# Side-chain changes in an antibody Fv against a putative thioesterase

The target is a putative thioesterase domain-containing protein from Planctomycetota: MDVSTLPFNKHLGLSVSPSDGNPTVTLRPCAHHLNHVDTVHATVIYGIAEAASGYCLLARFPSLVDSFVAVLRSASAKYRRPASPDGDLLGQGTLSEDSAVKFYERLTSRGRAAVDVEVSVTQNDTQLFTGTFGWFVAAKES

The starting antibody Fv: VH: QVQLQQSGAELMKPGASVKISCKATGYTFTSHNMAWVKQRPGHGLEWIGEIVIRNGIPNYNEKFKGKATFTADTSSNTAYMQLSSLTSEDSAVYYCARIDLLEDAMDYWGQGTTLTVSS VL: DIQMTQTTSSLSASLGDRVTISCRASQDIKDFLNWYQQKPDGTVKLLIYYNSNLFSGVPSRFSGSGSGTDYSLTISNLEQEDIATYFCQQAYSSSDTFGGGTKLEIK

This is the structural model for those sequences.
């Protein structure tokens, strides 16, 4: 699943990179994203980060799309710098190989597992946001 | 309504094997996992493990590997636990419990099966 | 294995009281904590899952709270039917573990 096709993400204006590299969620700021001091709303930055965390999982494990449901159980956020209206915002998730292997082994052996995805949002190579998104994934009932 | 009906009490001798059944009604049997829990007097509750009903894959608490064996029969909607090489330490009440995958919890429990192992 | 400790093994209270039952984990379990009620006849029911989510059909006088290693079950306005033993259980590690239980009696 392409996370940019979800209704909220589409209205927010998110786009995704192809999954063949470093999975990236991108937003080009426009007037509707700005607050009264001409910076990008913190909620927009959070939306980029959350989508990037989900895209990281889906890019790593494409089989999750059809057979599993994912719910966000926890999130933490640090807003490091204001985001200017000039320049794209890029969200990227990180999932270590050790965490990925442990998550998938538990998911396939017990039908459910939790995993944390670390996320950074950058603009012009400056880190604006860091966060941790705790996902819980379970096999669909059928 | 969800119900888990366990087989009746067992009186066994040391060294024997016993198989406890747990018949599920009121839901799609293959959509959930089944846990098994031991309760000795004065020792509280102890998770023995669980079985993924859809594919039959068991997961055991390390303490019970070699002691407990889980199986399931999807044609009769029944889960089973076999206990081997019984000792007096196996005397307990044993519960089956349905695991809902999203709750990650044992949401409905059987009535319990009392096992007494005596010489 | 993650050790779950309920330091109070037995507790007496009066009808209508607010009762709090504590549960401590040997490490952070990230809110993957469930509460169960076992009636004197042996019947076991899920009360709370994922720390604070009330299971369907459970009275709203039950609530769960806490984080990290320290969790609590609270029963407000205690009723006669609440005579039971209460167990916490972590679902964080690859092996589930239960607390030792807290038996609640009504004076």
């Amino acid at each position: 699943m392409d996370v940019s096709t979800l209704p909220f993400n589409k209205h927010l204006g998110l786009s995704v990179s192809p999954s063949d590299g470093n999975p990236t969620v991108t937003l080009r700021p426009c007037a509707h994203h700005l607050n009264h001091v001409d910076t990008v709303h913190a909620t927009v930055i959070y939306g980029i980060a959350e989508a990037a965390s989900g895209y990281c999982l889906l890019a790593r494990f494409p089989s999750l799309v059809d057979s599993f449901v994912a719910v966000l159980r926890s999130a933490s956020a640090k807003y490091r710098r204001p985001a200017s209206p000039d320049g794209d915002l890029l969200g990227q998730g990180t999932l270590s190989e050790d965490s990925a292997v442990k998550f998938y082994e538990r998911l396939t052996s017990r039908g459910r597992a939790a995993v944390d995805v670390e996320v950074s949002v950058t603009q012009n190579d400056t880190q604006l946001f860091t966060g941790t998104f705790g996902w819980f994934v379970a096999a669909k009932e059928s | 309504q969800v119900q888990l009906q366990q087989s009746g009490a067992e009186l066994m001798k040391p060294g024997a094997s016993v198989k406890i059944s747990c018949k599920a009604t009121g839901y799609t049997f293959t959509s959930h996992n089944m846990a098994w829990v031991k309760q000795r007097p004065g020792h509280g509750l102890e998770w023995i493990g669980e079985i993924v009903i859809r594919n039959g894959i068991p997961n055991y608490n390390e303490k019970f590997k070699g002691k407990a064996t889980f199986t399931a029969d999807t044609s009769s909607n029944t889960a089973y636990m076999q206990l081997s090489s019984l000792t007096s330490e196996d005397s307990a009440v044993y519960y089956c419990a349905r695991i809902d995958l999203l709750e990650d919890a044992m949401d409905y429990w059987g009535q319990g099966t009392t096992l007494t192992v005596s010489s | 294995d993650i050790q779950m400790t309920q330091t109070t093994s037995s507790l007496s209270a009066s009808l209508g009281d607010r009762v709090t039952i504590s549960c401590r984990a040997s490490q952070d379990i990230k809110d993957f904590l469930n509460w169960y009620q076992q009636k004197p006849d042996g019947t076991v029911k899920l009360l709370i899952y994922y720390n604070s989510n009330l299971f369907s059909g459970v009275p709203s006088r039950f609530s769960g709270s806490g984080s990290g290693t320290d969790y609590s079950l609270t029963i407000s306005n205690l009723e006669q039917e609440d005579i039971a033993t209460y167990f916490c259980q972590q679902a964080y590690s690859s092996s589930d573990t239960f607390g030792g239980g807290t038996k609640l009696e009504i004076k």

The site spans the target's helical R106–R110 segment, strand residues including R73, R112 and F136, and the K140–S142 tail. Binder residues carry H: (heavy chain) or L: (light chain), target residues have no prefix, and numbering is sequential along each chain. All structures and binding outcomes are computed predictions, not measurements. Each variant is built on and compared with the template, the best design so far.

## D to T at position H:104 and Y to D at position L:50

Predicted binding after these changes is much weaker. In the template, H:D104 forms a salt bridge with R112 and rests against F136, while L:Y50 lies against R73. The variant has no reliable pose. Losing either the charge pair or the aromatic surface could be responsible.

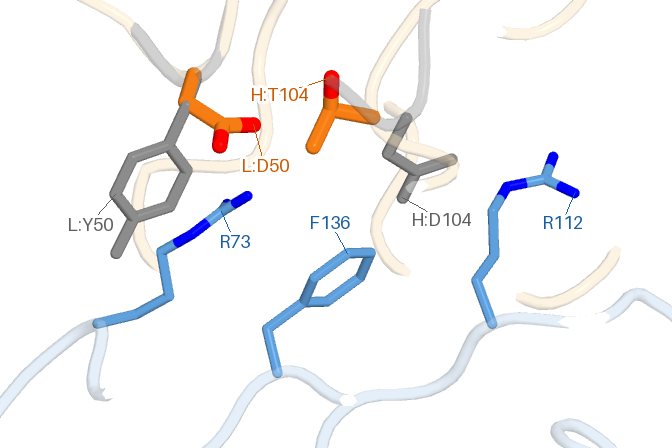
Changes at H:104 (D to T) and L:50 (Y to D) beside R73, R112 and F136, overlaid on the template pose, with old side chains gray, new ones orange and target residues blue. These views use one predicted model apiece and draw its polar contacts as dashes; a bond that most other predictions lack is treated as absent in the text.

## I to S at position H:99 and Y to E at position L:50

According to the model, this pair likely diminishes binding severely. H:I99 only grazes R112, whereas L:Y50 supports R73. No dependable pose emerges, so an acid facing R73 does not rescue the pair, though either change may cause the loss.

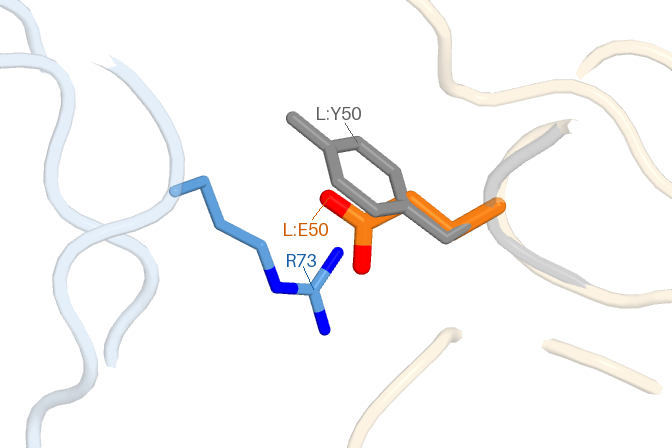
Y to E at position L:50 near R73, overlaid on the template pose.

## E to D at position H:50 and F to L at position L:32

These changes appear highly detrimental to predicted binding. H:E50 pairs with R110 and R112, and L:F32 covers A114 and F136. The variant's placement is uncertain. The shorter aspartate may not reach the arginines, but its effect is not isolated.

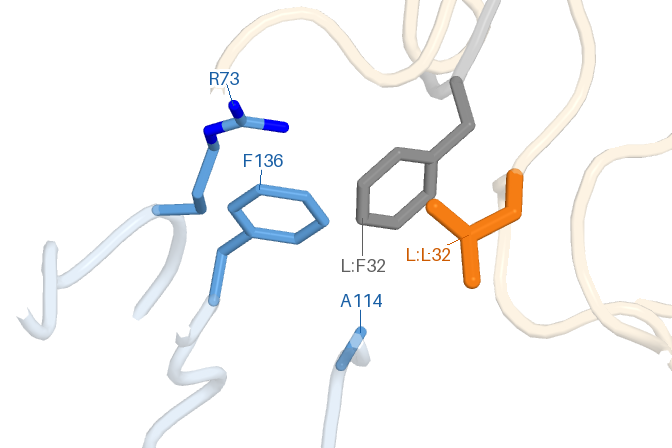
F to L at position L:32, with R73, A114 and F136.

## S to G at position L:93

Predicted affinity after this change improves, and the variant becomes the template. Glycine keeps the backbone hydrogen bond to R106, while neighboring L:Y92 loses its own. The contacts do not explain the gain; greater backbone freedom in CDR-L3 is one possibility.

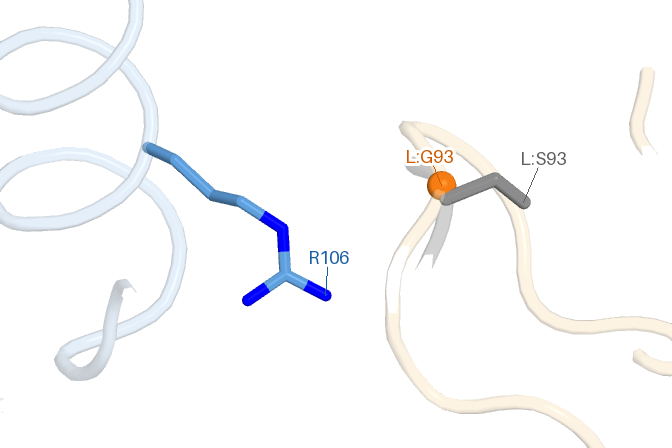
S to G at position L:93, beside R106.

## S to D at position H:31 and K to R at position L:30

Modelled binding improves with this pair, and both changes carry forward. H:D31 still touches E141 and, despite their like charges, adds hydrogen bonding to S142 and its backbone. L:R30 preserves the salt bridge with D116 and also hydrogen-bonds to S74. Either extension of the polar contacts could account for the gain.

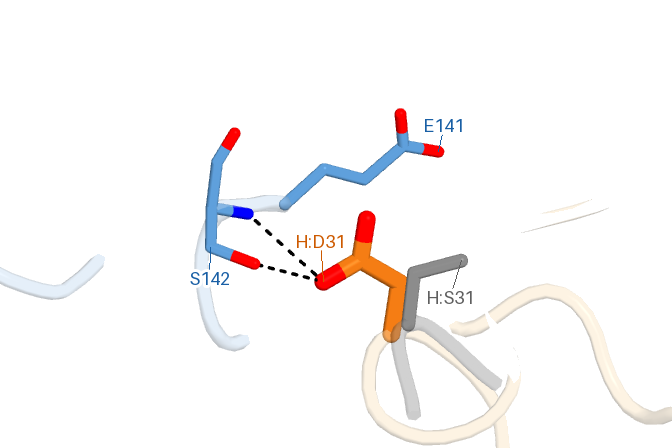
S to D at position H:31, with E141 and S142.

## D to P at position H:100

As a result of this change, predicted affinity falls sharply. H:D100 sits near the like-charged E141, yet replacing it leaves no trustworthy pose. Any relief of repulsion may be outweighed by disturbing CDR-H3.

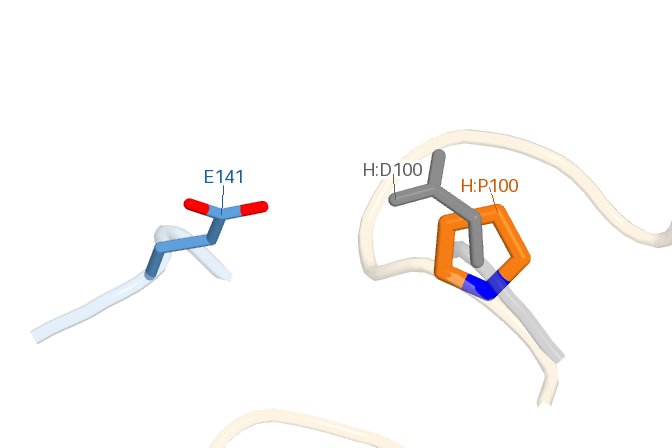
D to P at position H:100 near E141, overlaid on the template pose.

## Y to R at position L:92 and G to V at position L:93

Computed binding after these changes is far weaker. L:Y92 only brushes R106, while L:G93 binds it through the backbone. The model cannot place the variant with confidence. A positive charge near R106 or a branched residue in this loop could each be unfavorable.

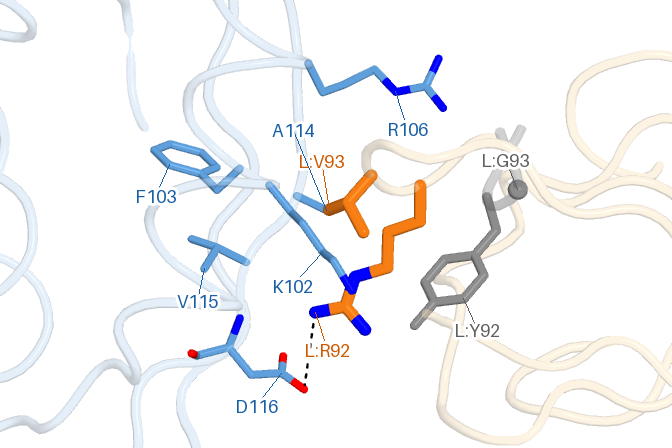
Changes at L:92 (Y to R) and L:93 (G to V), with F103, R106, A114 and D116.

## L to Q at position H:101 and G to Y at position L:93

The model suggests that this pair diminishes binding. H:101 trades packing against R112 and A139 for hydrogen bonds to R112 and the R110 backbone. L:Y93 keeps the backbone bond to R106, L:Y92 regains its own, and H:E50 packs against R110. These additions may not repay the loss of leucine packing or glycine flexibility.

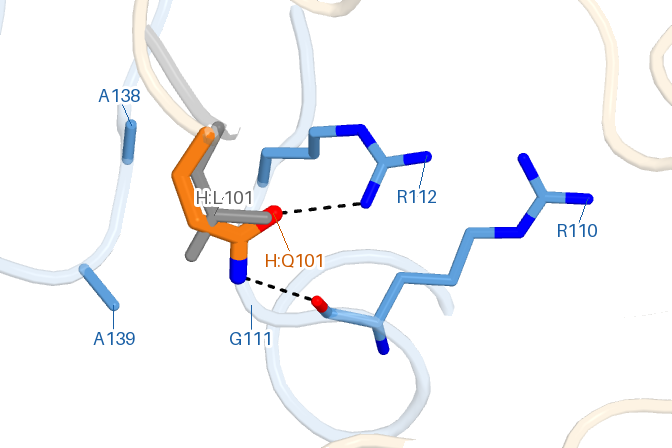
L to Q at position H:101, with R110, R112 and A139.

## I to N at position H:99

This change appears strongly detrimental to predicted binding. No reliable pose remains, although H:I99 has only marginal contact with R112. Its nonpolar side chain may instead support the base of CDR-H3, which would also fit the earlier result with serine.

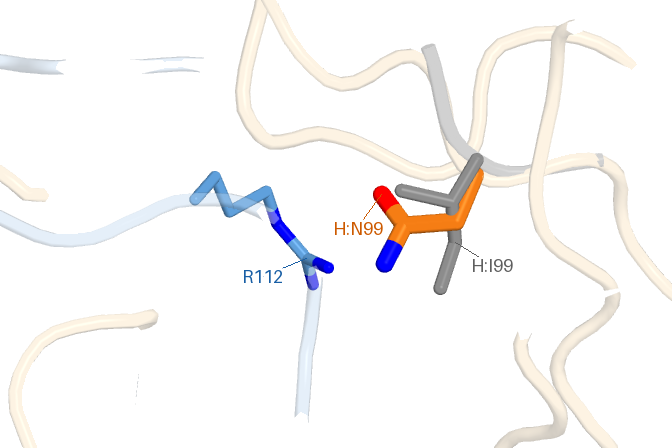
I to N at position H:99 near R112, overlaid on the template pose.

## G to D at position L:93 and D to L at position L:96

Predicted affinity after this pair is about the same, and the template stays. L:D93 retains the backbone bond to R106, while L:L96 gives up the R110 salt bridge. H:L101 gains contact with G111, and L:Y92 bonds to R106 again. The bridge seems dispensable here, though compensation is possible.

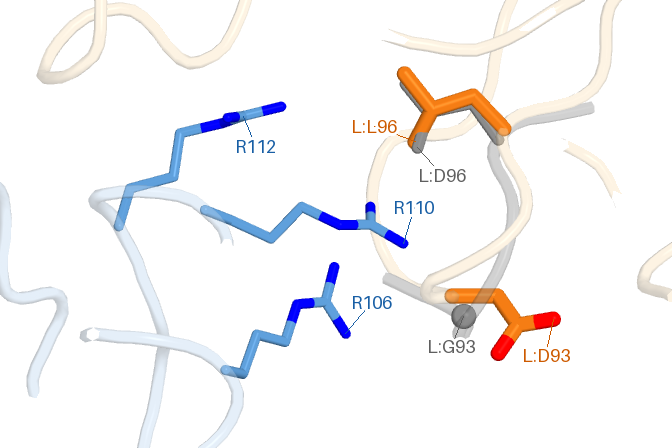
Changes at L:93 (G to D) and L:96 (D to L), with R106, R110 and R112.

## D to T at position H:100

Modelled binding is greatly reduced by this change. The binder adopts a different pose, with H:T100 just skimming R73. Since proline also fares poorly, the aspartate may maintain the loop's shape despite lying near E141.

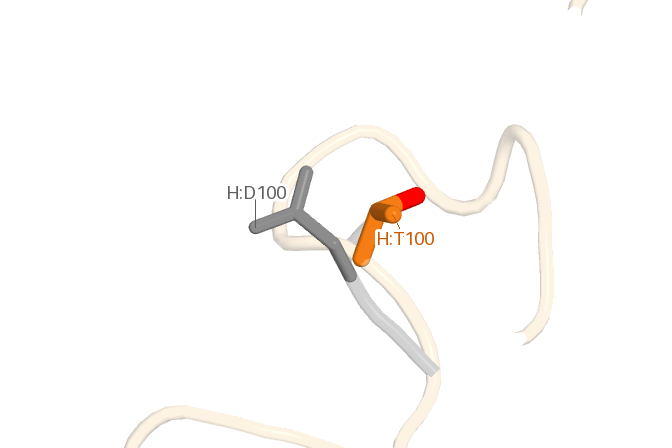
D to T at position H:100, with the template laid onto the new pose and no target residue close enough to draw.

## N to R at position H:59

With this change, expected affinity drops steeply. H:N59 hydrogen-bonds to the S109 backbone and leans on R110, whereas the variant has no dependable pose. A long, positive side chain plausibly crowds and repels R110.

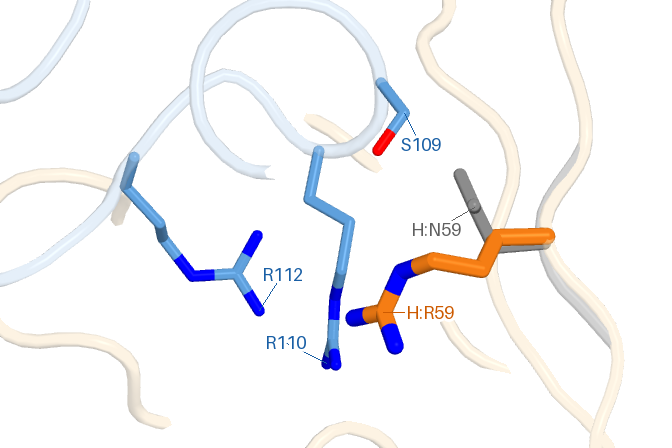
N to R at position H:59 near S109, R110 and R112, overlaid on the template pose.

## S to V at position L:94 and D to Q at position L:96

Predicted binding after these changes is essentially the same, so neither is kept. L:V94 preserves the backbone bond to R110, and L:Y92 regains its bond to R106. R110 loses its salt bridges with L:96 and H:E50 and its contact with H:W47, suggesting that these matter less than the backbone bonds.

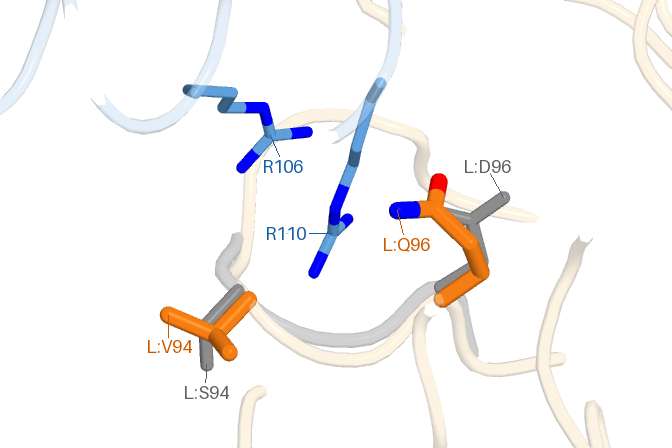
Changes at L:94 (S to V) and L:96 (D to Q), with R106 and R110.

## V to N at position H:52 and S to D at position L:94

By the model's account, this pair likely enhances binding, and the variant becomes the template. H:52 exchanges packing on R110 for a hydrogen bond to the S109 backbone, which H:N59 relinquishes. H:N55 now bonds to the T108 backbone and H:I57 meets S109, while H:W47 and H:E50 release R110. L:D94 keeps its backbone bond to R110. A better CDR-H2 fit or added negative charge near R110 could explain the gain.

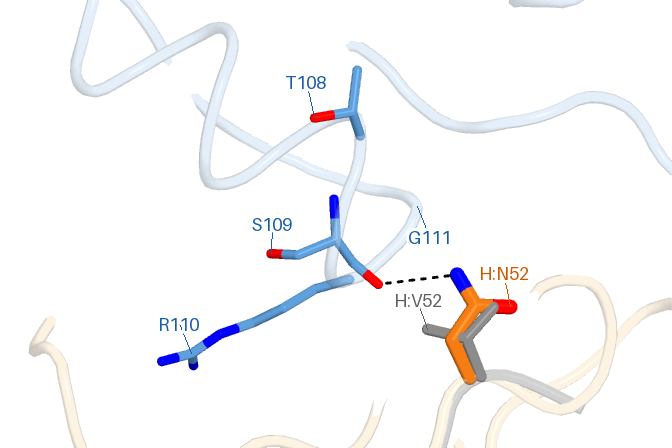
V to N at position H:52, with T108, S109, R110 and G111.

## I to V at position H:99 and F to G at position L:32

These changes appear inconsequential for predicted binding, and the template stands. H:V99 remains nonpolar and still grazes R112. L:G32 abandons A114 and F136, and H:L102 loses its bond to R73, but R110 recovers H:W47 packing and salt bridges with H:E50 and L:D96, perhaps compensating. This tolerance points tentatively to H:50 as the cause of the earlier loss involving L:32.

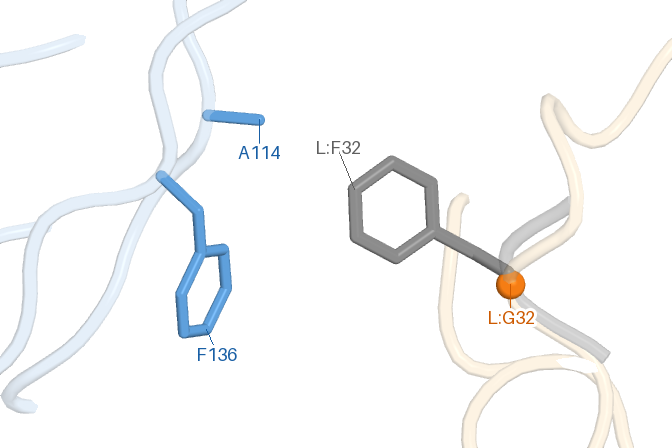
F to G at position L:32, with A114 and F136.

## E to L at position H:50 and N to F at position H:59

Predicted affinity after this pair is sharply reduced. The pose shifts: H:L50 merely packs against R112 where glutamate forms a salt bridge, and H:F59 has no steady contact in place of the one with R110. Nonpolar residues probably suit this charged patch poorly.

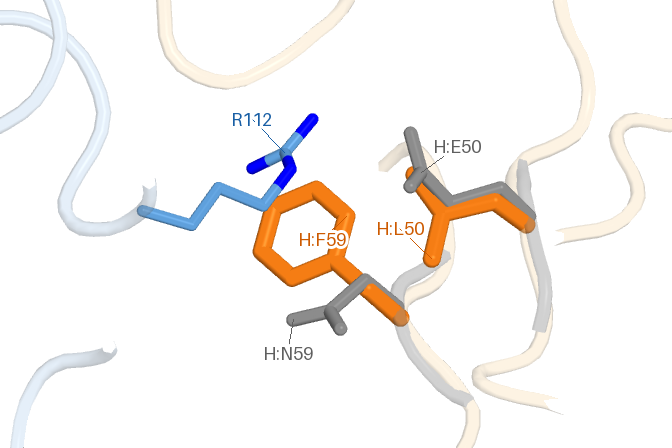
Changes at H:50 (E to L) and H:59 (N to F) near R112, with the template laid onto the new pose.

## The final design and what the target favors

The best design carries H:D31, H:N52, L:R30, L:G93 and L:D94. Its modelled interface is confident, and its predicted binding is far stronger than at the start.

Final sequence: VH: QVQLQQSGAELMKPGASVKISCKATGYTFTDHNMAWVKQRPGHGLEWIGEINIRNGIPNYNEKFKGKATFTADTSSNTAYMQLSSLTSEDSAVYYCARIDLLEDAMDYWGQGTTLTVSS VL: DIQMTQTTSSLSASLGDRVTISCRASQDIRDFLNWYQQKPDGTVKLLIYYNSNLFSGVPSRFSGSGSGTDYSLTISNLEQEDIATYFCQQAYGDSDTFGGGTKLEIK

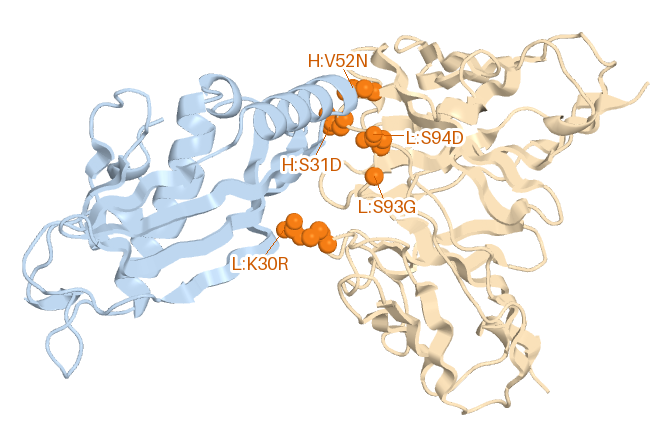
The final complex, with the target pale blue, the binder pale orange and side chains that differ from the start as orange spheres.

The predictions favor acids at H:50 and H:104 around R112, leucines at H:101 and H:102 against the strand surface, and tyrosine at L:50 against R73, although none is tested alone. They favor asparagines at H:33, H:52 and H:55 for bonding to the T108–R110 backbone, and H:D31 with L:R30 for polar contacts at the edges. CDR-L3 holds R106 and R110 through its backbone, with glycine preferred to serine at L:93; L:94, L:96 and L:32 tolerate some change in combination.

The predictions disfavor polar residues at H:99, replacing H:D100, and bulky or positive residues at H:59. Variants that alter H:E50 or put an acid at L:50 also fare poorly, though always alongside a second change.